The target is an Arm DNA-binding domain-containing protein from Pseudomonas.

Target sequence: MIDKMPTGVEMNGKQLRIWFIFNGQRCREPLEGISKVNKAAIAYADNKRRTILTEIKEGRFDYAAHFPKSPRAACSQALAALR

Starting antibody Fv, numbered sequentially along each chain: VH: QVQLQQSGADLVRPGASVKLSCTASGFFVSINFLHWVKQRPEQGLEWIGRINPSLGIIKYAPKFQDKATLTADTSSNTAYLQLSSLTSEDTAVYYCGRGLYLLSWGQGTTLTVSS VL: DIVMTQSQKLMSTSVGDRVSITCKASQIVLVSLAWYQQKPGQSPKPLIYLISNRHTGVPDRFTGSGSGTDFTLTINNVQSDDLADYFCLQSHSSVDTFGAGTKLELK

Modelled complex:
């Protein structure tokens, strides 16, 4: 367990993962493209989470834009395609 | 395939108003953010604002607060930019764009304001 | 409003070179930073969003990096097709703002 992890940033095995609340549900997403977990990687994860929270608060969060390979992004895209 | 088709070039007189259109295919305007962007050769790209009809959100850049009005007609899947009290400063190409990070753009509409 | 500054208005390069185009924000913008390419007579083409995510169809030789207020678009192995204007955009605040642009031309 890495000490002093920012809120909502966590280890999932050897990968960084963030969690956040969206539409009343807790979402967890791994951060892709991180080859080693260091201070810079943790800072990026924290900044990405804070960006997501701001976008949710302002009603402009696009799940698929942030997590294009997530199974939950496919669900979000299907809802957007419905009239 | 996502497409944004904008209305044709327009020539208008100072003091008039104009309404530019952006018709979407491959997605619904009613549930998406649509953005408008102004481009003058010397001024670069200027973000005008965005609209999302289902969320009831319309946001303008302060510079355009009293110049621009964003609307949408969900039955025709079309977003509109209305510009009022036109001056030569409004001569530009106007683009519409889709989504949070403007990942799809229309082809642009050239507006010329001339006496 | 957050001011986005692209300090180089014009950059000269050669095919095969590595070029770095910079963008500086007047305030921290977290990860809400995008890059666009525009050629004469065309609408802007999205390249990069969220600092480093390439848009669909954008070649690997385009990379985005940076944090805080300082961001960079890097073009490796520049091709003649890459000669264009490049703009950054921030979407952190409720009002989006563009940089003034950097024109990339051949020496």
């Amino acid at each position: 367990m890495i000490d002093k992890m920012p809120t909502g940033v966590e280890m999932n095995g050897k990968q960084l993962r963030i969690w956040f609340i969206f539409n009343g549900q807790r979402c967890r997403e791994p951060l892709e493209g991180i080859s080693k977990v260091n201070k810079a990687a943790i800072a990026y994860a924290d900044n990405k989470r804070r960006t997501i929270l701001t976008e949710i608060k302002e009603g402009r969060f696009d799940y698929a834009a942030h997590f294009p390979k997530s199974p939950r992004a496919a669900c979000s895209q299907a809802l957007a395609a419905l009239r | 395939q996502v497409q944004l088709q904008q209305s044709g070039a327009d020539l208008v007189r100072p003091g008039a108003s104009v309404k530019l259109s952006c018709t979407a295919s491959g997605f619904f305007v009613s549930i998406n953010f649509l953005h408008w962007v102004k481009q003058r050769p010397e001024q670069g790209l200027e973000w005008i604002g965005r609209i999302n009809p289902s969320l009831g959100i319309i946001k303008y850049a302060p510079k355009f607060q009293d110049k621009a009005t964003l609307t949408a007609d969900t039955s025709s899947n079309t977003a509109y930019l209305q510009l009022s009290s036109l001056t030569s400063e409004d001569t530009a190409v106007y683009y519409c764009g889709r989504g949070l990070y403007l990942l799809s753009w229309g082809q642009g509409t050239t507006l010329t304001v001339s006496s | 409003d957050i001011v986005m500054t692209q300090s180089q208005k014009l950059m000269s390069t050669s095919v095969g070179d590595r070029v770095s185009i910079t963008c500086k924000a007047s305030q921290i913008v977290l990860v809400s930073l995008a890059w666009y390419q525009q050629k004469p007579g065309q609408s802007p083409k999205p390249l990069i969003y969220l600092i480093s995510n390439r848009h669909t169809g954008v070649p690997d030789r385009f990379t985005g990096s940076g944090s805080g207020t300082d961001f960079t678009l890097t073009i490796n192995n520049v091709q003649s097709d890459d000669l264009a204007d490049y703009f950054c955009l921030q979407s952190h605040s409720s009002v989006d703002t563009f940089g003034a642009g950097t024109k990339l031309e051949l020496k």

All structures and outcomes here are computed, and none has been confirmed by experiment.

The first mutant carries heavy p.Phe28Tyr, at a CDR-H1 position with no consistent target contact. Predicted affinity turns out essentially unchanged, so the parent sequence, meaning the best design so far, stays. Tyr28 finds no lasting partner either, which probably leaves its added hydroxyl with nothing to contribute.

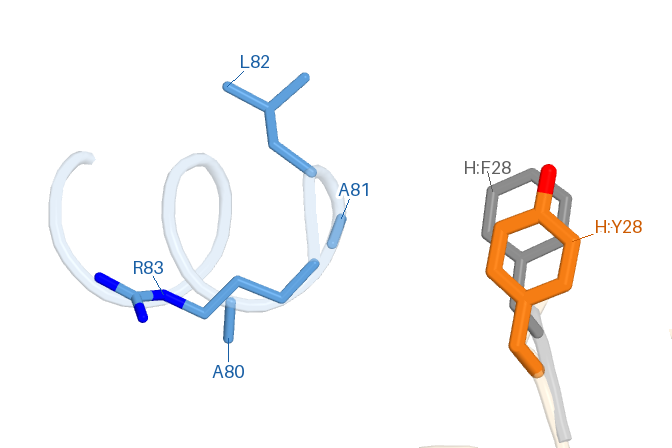
Heavy p.Phe28Tyr near target Ala80 to Arg83, with the old side chain gray, the new one orange and target residues blue. Throughout, dashed lines are the polar contacts of just the one model drawn; the text counts only contacts that most of the models share.

Light p.Leu50Pro comes paired with light p.Ser94Thr. Leu50 in CDR-L2 rests against target His66, while Ser94 in CDR-L3 grazes target Glu58. This mutant is predicted to bind worse and is dropped. Pro50 trades His66 for target Tyr44, and Thr94 meets target Glu58 and Arg60. Proline may constrain the loop unhelpfully, but the two effects cannot be separated.

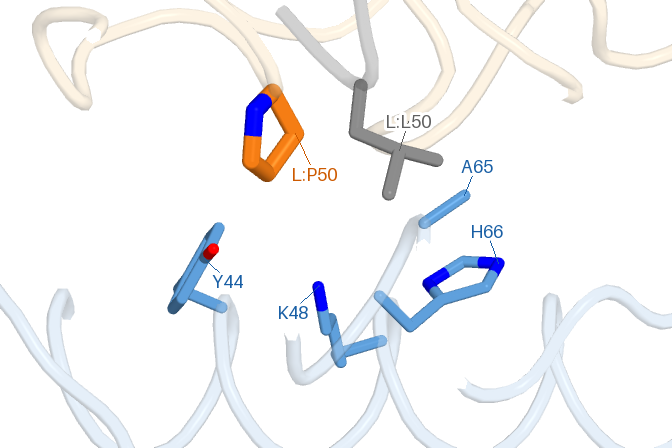
Light p.Leu50Pro with target Tyr44, Lys48, Ala65 and His66.

Heavy p.Phe33Leu replaces a CDR-H1 ring that lies against target Arg60. The result is a predicted affinity gain, and the mutant becomes the parent sequence. Leu33 keeps the Arg60 contact, while heavy Asn52 gains a hydrogen bond to the backbone of target Gly59, heavy Leu55 reaches Gly59 and heavy Leu100 reaches target Asp62. The smaller side chain may let neighboring residues settle onto this target loop.

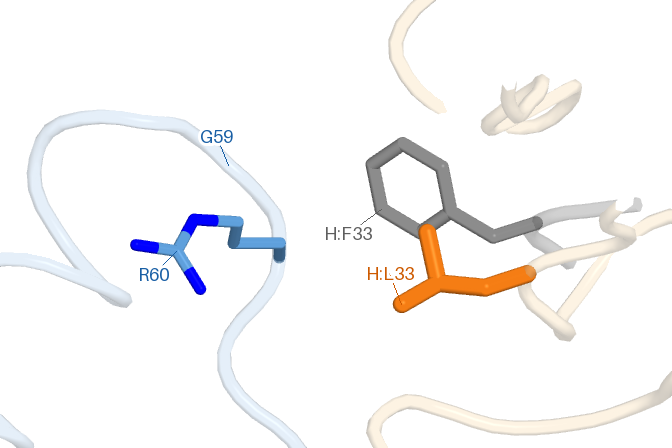
Heavy p.Phe33Leu with target Gly59 and Arg60.

The next mutant combines heavy p.Leu100Tyr and light p.Leu30Gln. Leu100 in CDR-H3 touches target Glu55, Arg60 and Asp62, and Leu30 in CDR-L1 touches target Asn47. Taken together, they appear to disfavor binding in the prediction, and neither is kept. Tyr100 hydrogen-bonds to target Glu55 and His66 but leaves Arg60, and heavy Tyr101 loses its own bond to Glu55. Gln30 stays on Asn47, though light Val31 loses it. The new bonds may merely displace existing interactions, and either replacement could be responsible.

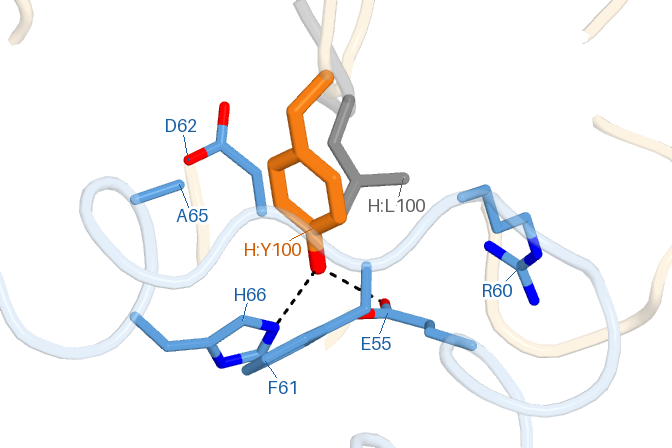
Heavy p.Leu100Tyr with target Glu55, Arg60, Asp62, Ala65 and His66.

Light p.Val31Thr alters a CDR-L1 residue nestled against Tyr44, Asn47, Lys48 and Thr51 on a target helix. The model indicates impaired binding, so valine stays. Thr31 still touches Tyr44, Asn47 and Lys48, and hydrogen-bonds to Thr51 through both backbone and side chain. Since threonine is nearly the shape of valine, polarity is the likely problem: a hydroxyl must shed water to enter this site, and its new bond may not repay that cost.

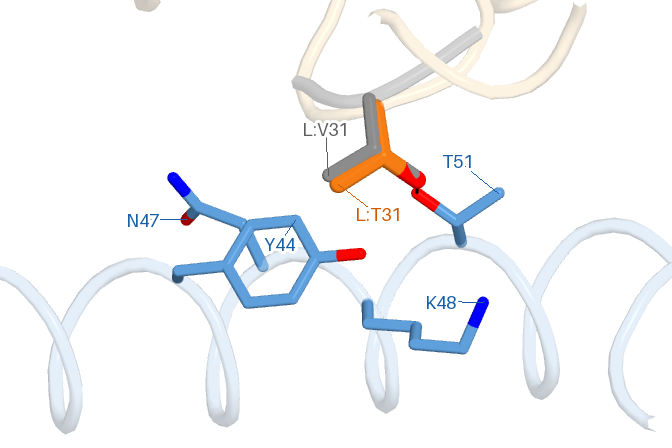
Light p.Val31Thr with target Tyr44, Asn47, Lys48 and Thr51.

Light p.His92Gln changes a CDR-L3 residue that forms a backbone hydrogen bond with target Arg60. The computed binding call is a gain, making this the parent sequence. Gln92 keeps that bond and adds one to target Thr51, plausibly because its flexible amide reaches where the ring does not. CDR-H3 also shifts its contacts: heavy Leu100 and Tyr101 leave target Glu55, Leu100 gains a backbone hydrogen bond with target Asp62, and Tyr101 meets target Ala65.

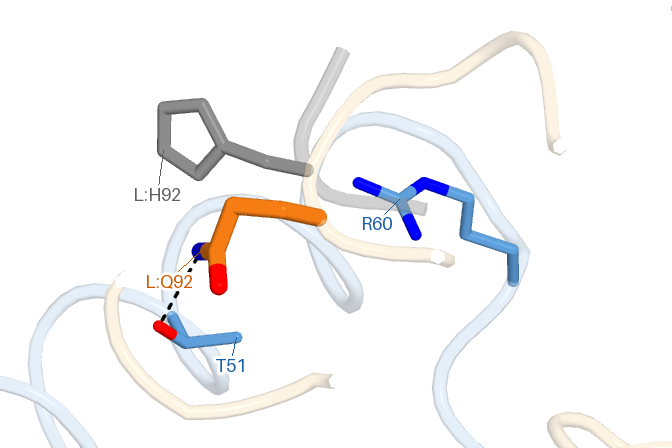
Light p.His92Gln with target Thr51 and Arg60.

Heavy p.Leu102Ile affects a CDR-H3 residue that does not reliably reach the target. Predicted affinity following the replacement is about the same, and it is not adopted. Ile102 also stays clear of the target, so this conservative swap probably matters little, even though heavy Leu100 picks up target Ala65.

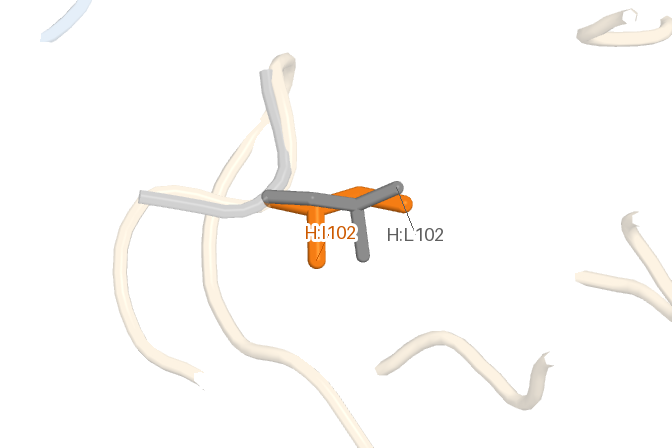
Heavy p.Leu102Ile, with no target residue near enough to draw.

Light p.Leu30Tyr puts a ring where leucine touches target Asn47. This mutant is expected to bind the target worse and is set aside. Tyr30 contacts target Asn47 and Arg50, heavy Arg50 forms a salt bridge with target Glu58, and CDR-H3 returns to target Glu55. However, heavy Leu100 loses its backbone bond with target Asp62. The bulkier residue may nudge the antibody into a less favorable seating despite the added contacts.

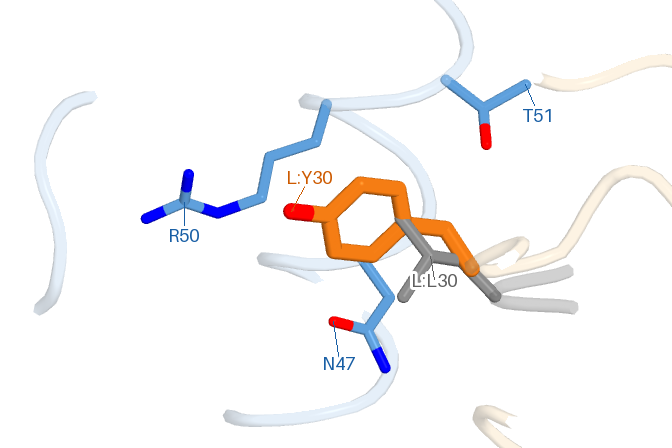
Light p.Leu30Tyr with target Asn47, Arg50 and Thr51.

Light p.Tyr49Asn shortens a framework residue that leans on target Pro68. Predicted affinity remains at parity, and the parent sequence stands. Asn49 only brushes target Ala65, suggesting that the ring's contact with Pro68 contributes little.

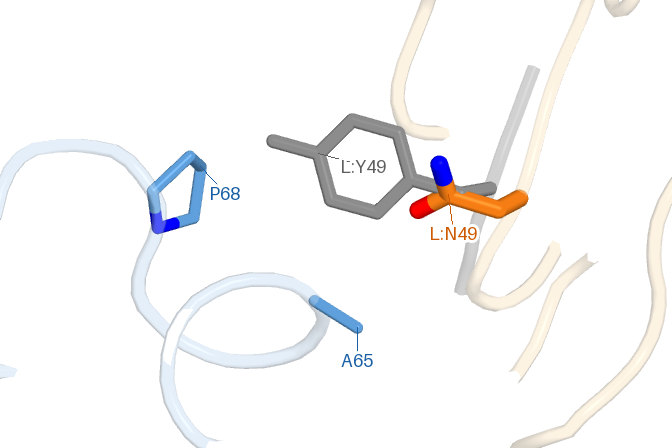
Light p.Tyr49Asn with target Ala65 and Pro68.

Light p.Val31Gln returns to the valine seated among target Tyr44, Asn47, Lys48 and Thr51. On its own, it is predicted to disfavor binding and is discarded. Gln31 touches and hydrogen-bonds to Lys48 but gives up the rest of that patch. Target Glu55 gains bonds from light Ser32 and heavy Tyr101, while the backbone bond between heavy Leu100 and target Asp62 disappears. A longer polar side chain seems a poor substitute for compact nonpolar packing.

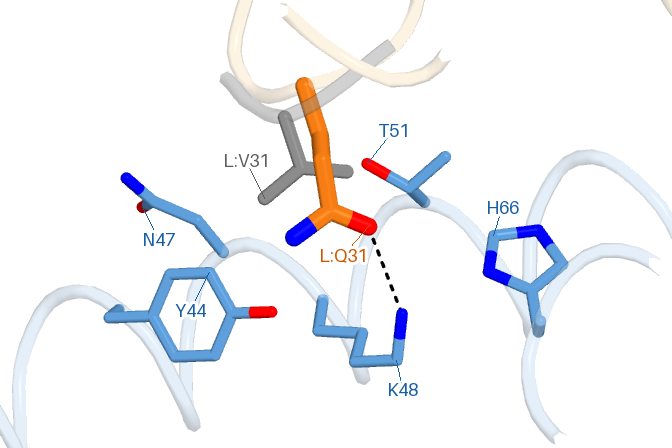
Light p.Val31Gln with target Tyr44, Asn47, Lys48 and Thr51.

Heavy p.Ile31Ala trims a CDR-H1 side chain in contact with target Ala81. The model reports essentially unaltered binding, and isoleucine is retained. Ala31 touches both target Ala80 and Ala81, so a methyl group appears sufficient against this helix.

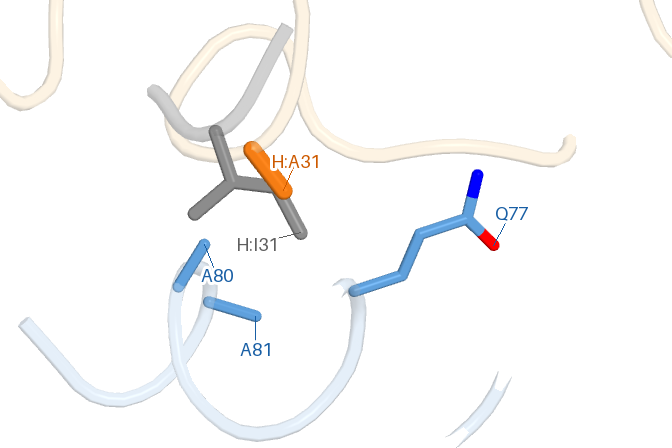
Heavy p.Ile31Ala with target Gln77, Ala80 and Ala81.

Light p.Val31Tyr introduces an aromatic residue where valine meets target Tyr44, Asn47, Lys48 and Thr51. The computed call is a large loss of binding, and the parent sequence is kept. Tyr31 hydrogen-bonds to Tyr44 and Lys48 and extends to target His66, but leaves Asn47, and heavy Leu100 again loses its bond with target Asp62. The ring probably needs more room than the site offers. Threonine, glutamine and tyrosine all add hydrogen bonds here, yet all fare worse than valine.

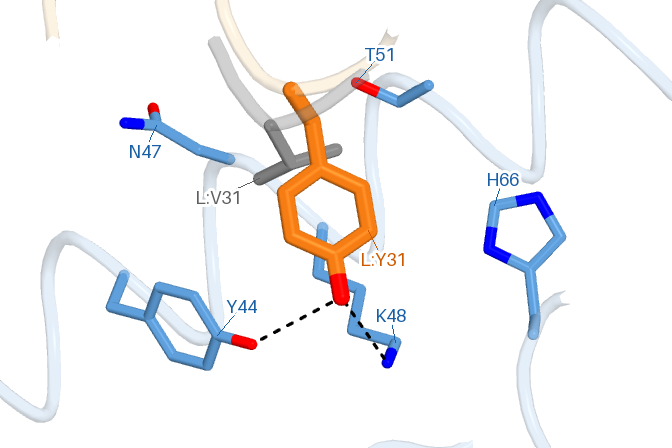
Light p.Val31Tyr with target Tyr44, Asn47, Lys48, Thr51 and His66.

Heavy p.Leu100Glu places a charge where leucine touches target Arg60 and Asp62 and makes the backbone bond with Asp62. Predicted affinity turns out about level, so leucine stays. Glu100 forms a salt bridge with Arg60, but loses Asp62 and sits near the similarly charged target Glu55. The attraction and these costs may roughly cancel.

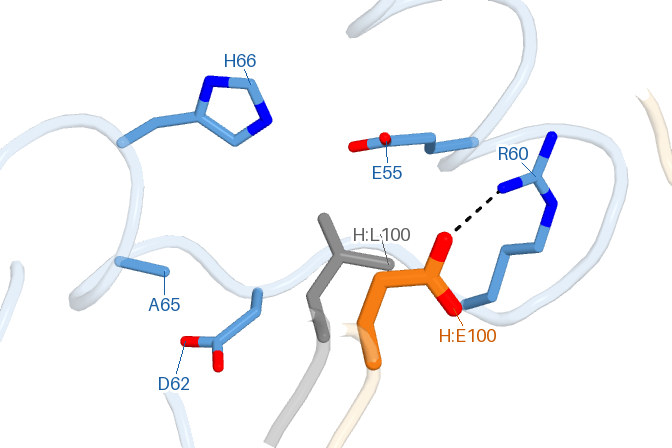
Heavy p.Leu100Glu with target Glu55, Arg60 and Asp62.

Heavy p.Leu33Phe restores the original ring where leucine now touches target Arg60. This mutant is predicted to bind about as well as the parent sequence, which keeps Leu33. Phe33 contacts Arg60 and takes over target Asp62 from heavy Leu100. The earlier advantage of leucine does not reappear, so it may depend on the surrounding sequence, which now includes light Gln92.

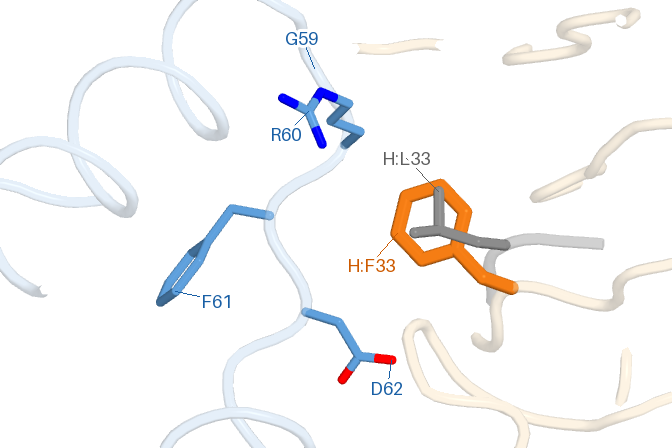
Heavy p.Leu33Phe with target Gly59, Arg60 and Asp62.

Light p.Tyr49Phe removes the hydroxyl from the framework ring beside target Pro68. The prediction is affinity parity, and tyrosine remains. Phe49 makes only glancing contact with target Ala65 and Pro68. Together with the asparagine result, this suggests a tolerant position.

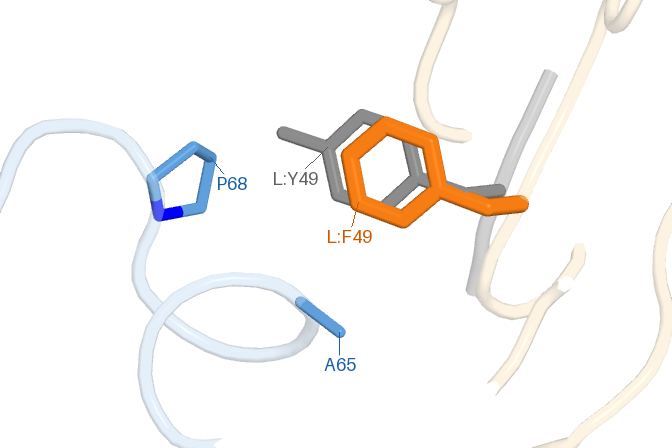
Light p.Tyr49Phe with target Ala65 and Pro68.

Light p.Val31Thr is now combined with light p.Gln92Phe. Val31 sits on target Tyr44, Asn47, Lys48 and Thr51, and Gln92 hydrogen-bonds to target Thr51 and, through the backbone, Arg60. Together they strongly disfavor predicted binding, and both are dropped. Thr31 bonds to Thr51 as before, while Phe92 keeps only the backbone bond. The heavy chain loses its Leu100 bond with target Asp62 and its Tyr101 contact with target Ala65, returning to target Glu55. Thr31 is already unfavorable in an earlier parent sequence, and losing the glutamine amide may compound that, though Phe92 is not tested alone.

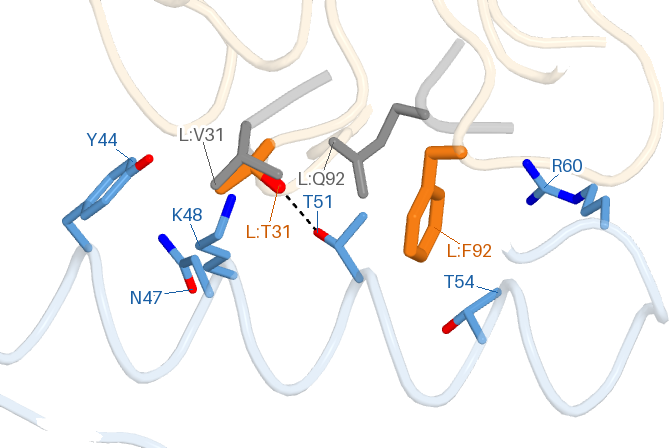
Light p.Val31Thr and p.Gln92Phe with target Tyr44, Asn47, Lys48, Thr51 and Arg60.

Light p.Ser52Phe arrives with light p.Ser94Gln. Ser52 in CDR-L2 has no regular target partner, and Ser94 just skims target Glu58 and Arg60. The model indicates improved binding, and both enter the parent sequence. Phe52 lies against target Gly33, Ile34 and Tyr44, Gln94 rests on Glu58, and light Leu50 gains a backbone hydrogen bond with Tyr44. Covering a largely nonpolar patch with a ring is a plausible source of the gain, but neither replacement is isolated.

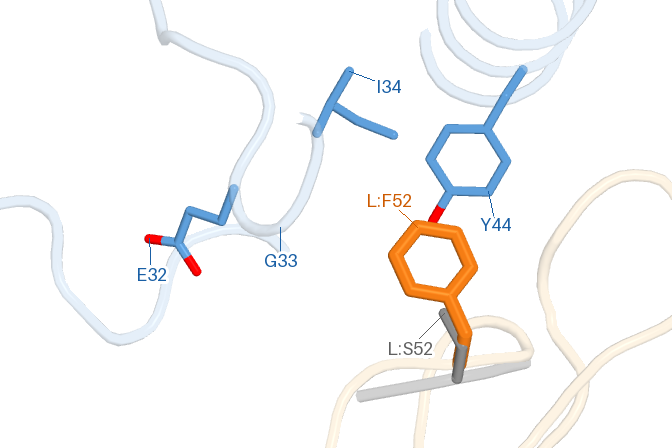
Light p.Ser52Phe with target Glu32, Gly33, Ile34 and Tyr44.

Heavy p.Tyr101Arg replaces a CDR-H3 residue that touches target Ala65 and hydrogen-bonds to target His66. The computed binding call is no appreciable change, so tyrosine stays. Arg101 keeps Ala65 but not the His66 bond. Heavy Leu100 loses packing against target Asp62 and heavy Leu103 leaves Ala65, while light Asn53 gains a bond to target Tyr44. These contacts do not clearly explain the even result.

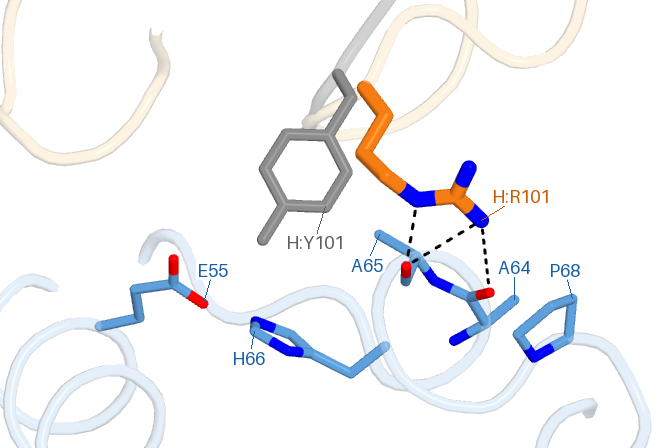
Heavy p.Tyr101Arg with target Glu55, Ala65 and His66.

The best design overall carries heavy p.Phe33Leu with light p.Ser52Phe, p.His92Gln and p.Ser94Gln. It is predicted to bind far better than the starting antibody, with a confidently modelled interface.

Final sequence: VH: QVQLQQSGADLVRPGASVKLSCTASGFFVSINLLHWVKQRPEQGLEWIGRINPSLGIIKYAPKFQDKATLTADTSSNTAYLQLSSLTSEDTAVYYCGRGLYLLSWGQGTTLTVSS VL: DIVMTQSQKLMSTSVGDRVSITCKASQIVLVSLAWYQQKPGQSPKPLIYLIFNRHTGVPDRFTGSGSGTDFTLTINNVQSDDLADYFCLQSQSQVDTFGAGTKLELK

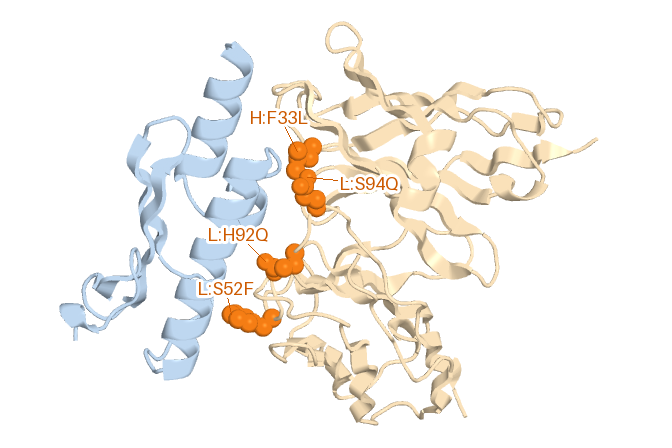
The final complex, with the target pale blue, the antibody pale orange and side chains that differ from the start as orange spheres.

The predictions favor a binder that spans the target helix from Tyr44 to Thr51 and the stretch from Glu58 to His66. On the helix, the clearest preference is for a small nonpolar residue at light 31, with valine ahead of every alternative tried. Beside it, leucine suits light 30 better than tyrosine. Glutamine at light 92 links target Thr51 to Arg60, which light Ser91 also holds by a backbone bond. An aromatic residue at light 52, over target Gly33, Ile34 and Tyr44, is favored in combination with glutamine at light 94 against target Glu58.

On the heavy chain, the favored arrangement has Leu33 on target Arg60, Asn52 and Leu55 at target Gly59, and Leu100 bonded through the backbone to target Asp62. That bond disappears in several weaker mutants, although Glu100 with its salt bridge does without it. Heavy 28, 31, 101 and 102 and light 49 tolerate the replacements tried, as does heavy 33 once light Gln92 is present.

The predictions argue against polar or bulky residues at light 31 and a ring at light 30. Less certainly, because they appear only in pairs, they also count against proline at light 50, phenylalanine at light 92 and tyrosine at heavy 100. Added hydrogen bonds, including those to target Glu55, are a poor guide to predicted affinity when they come at the expense of a close fit.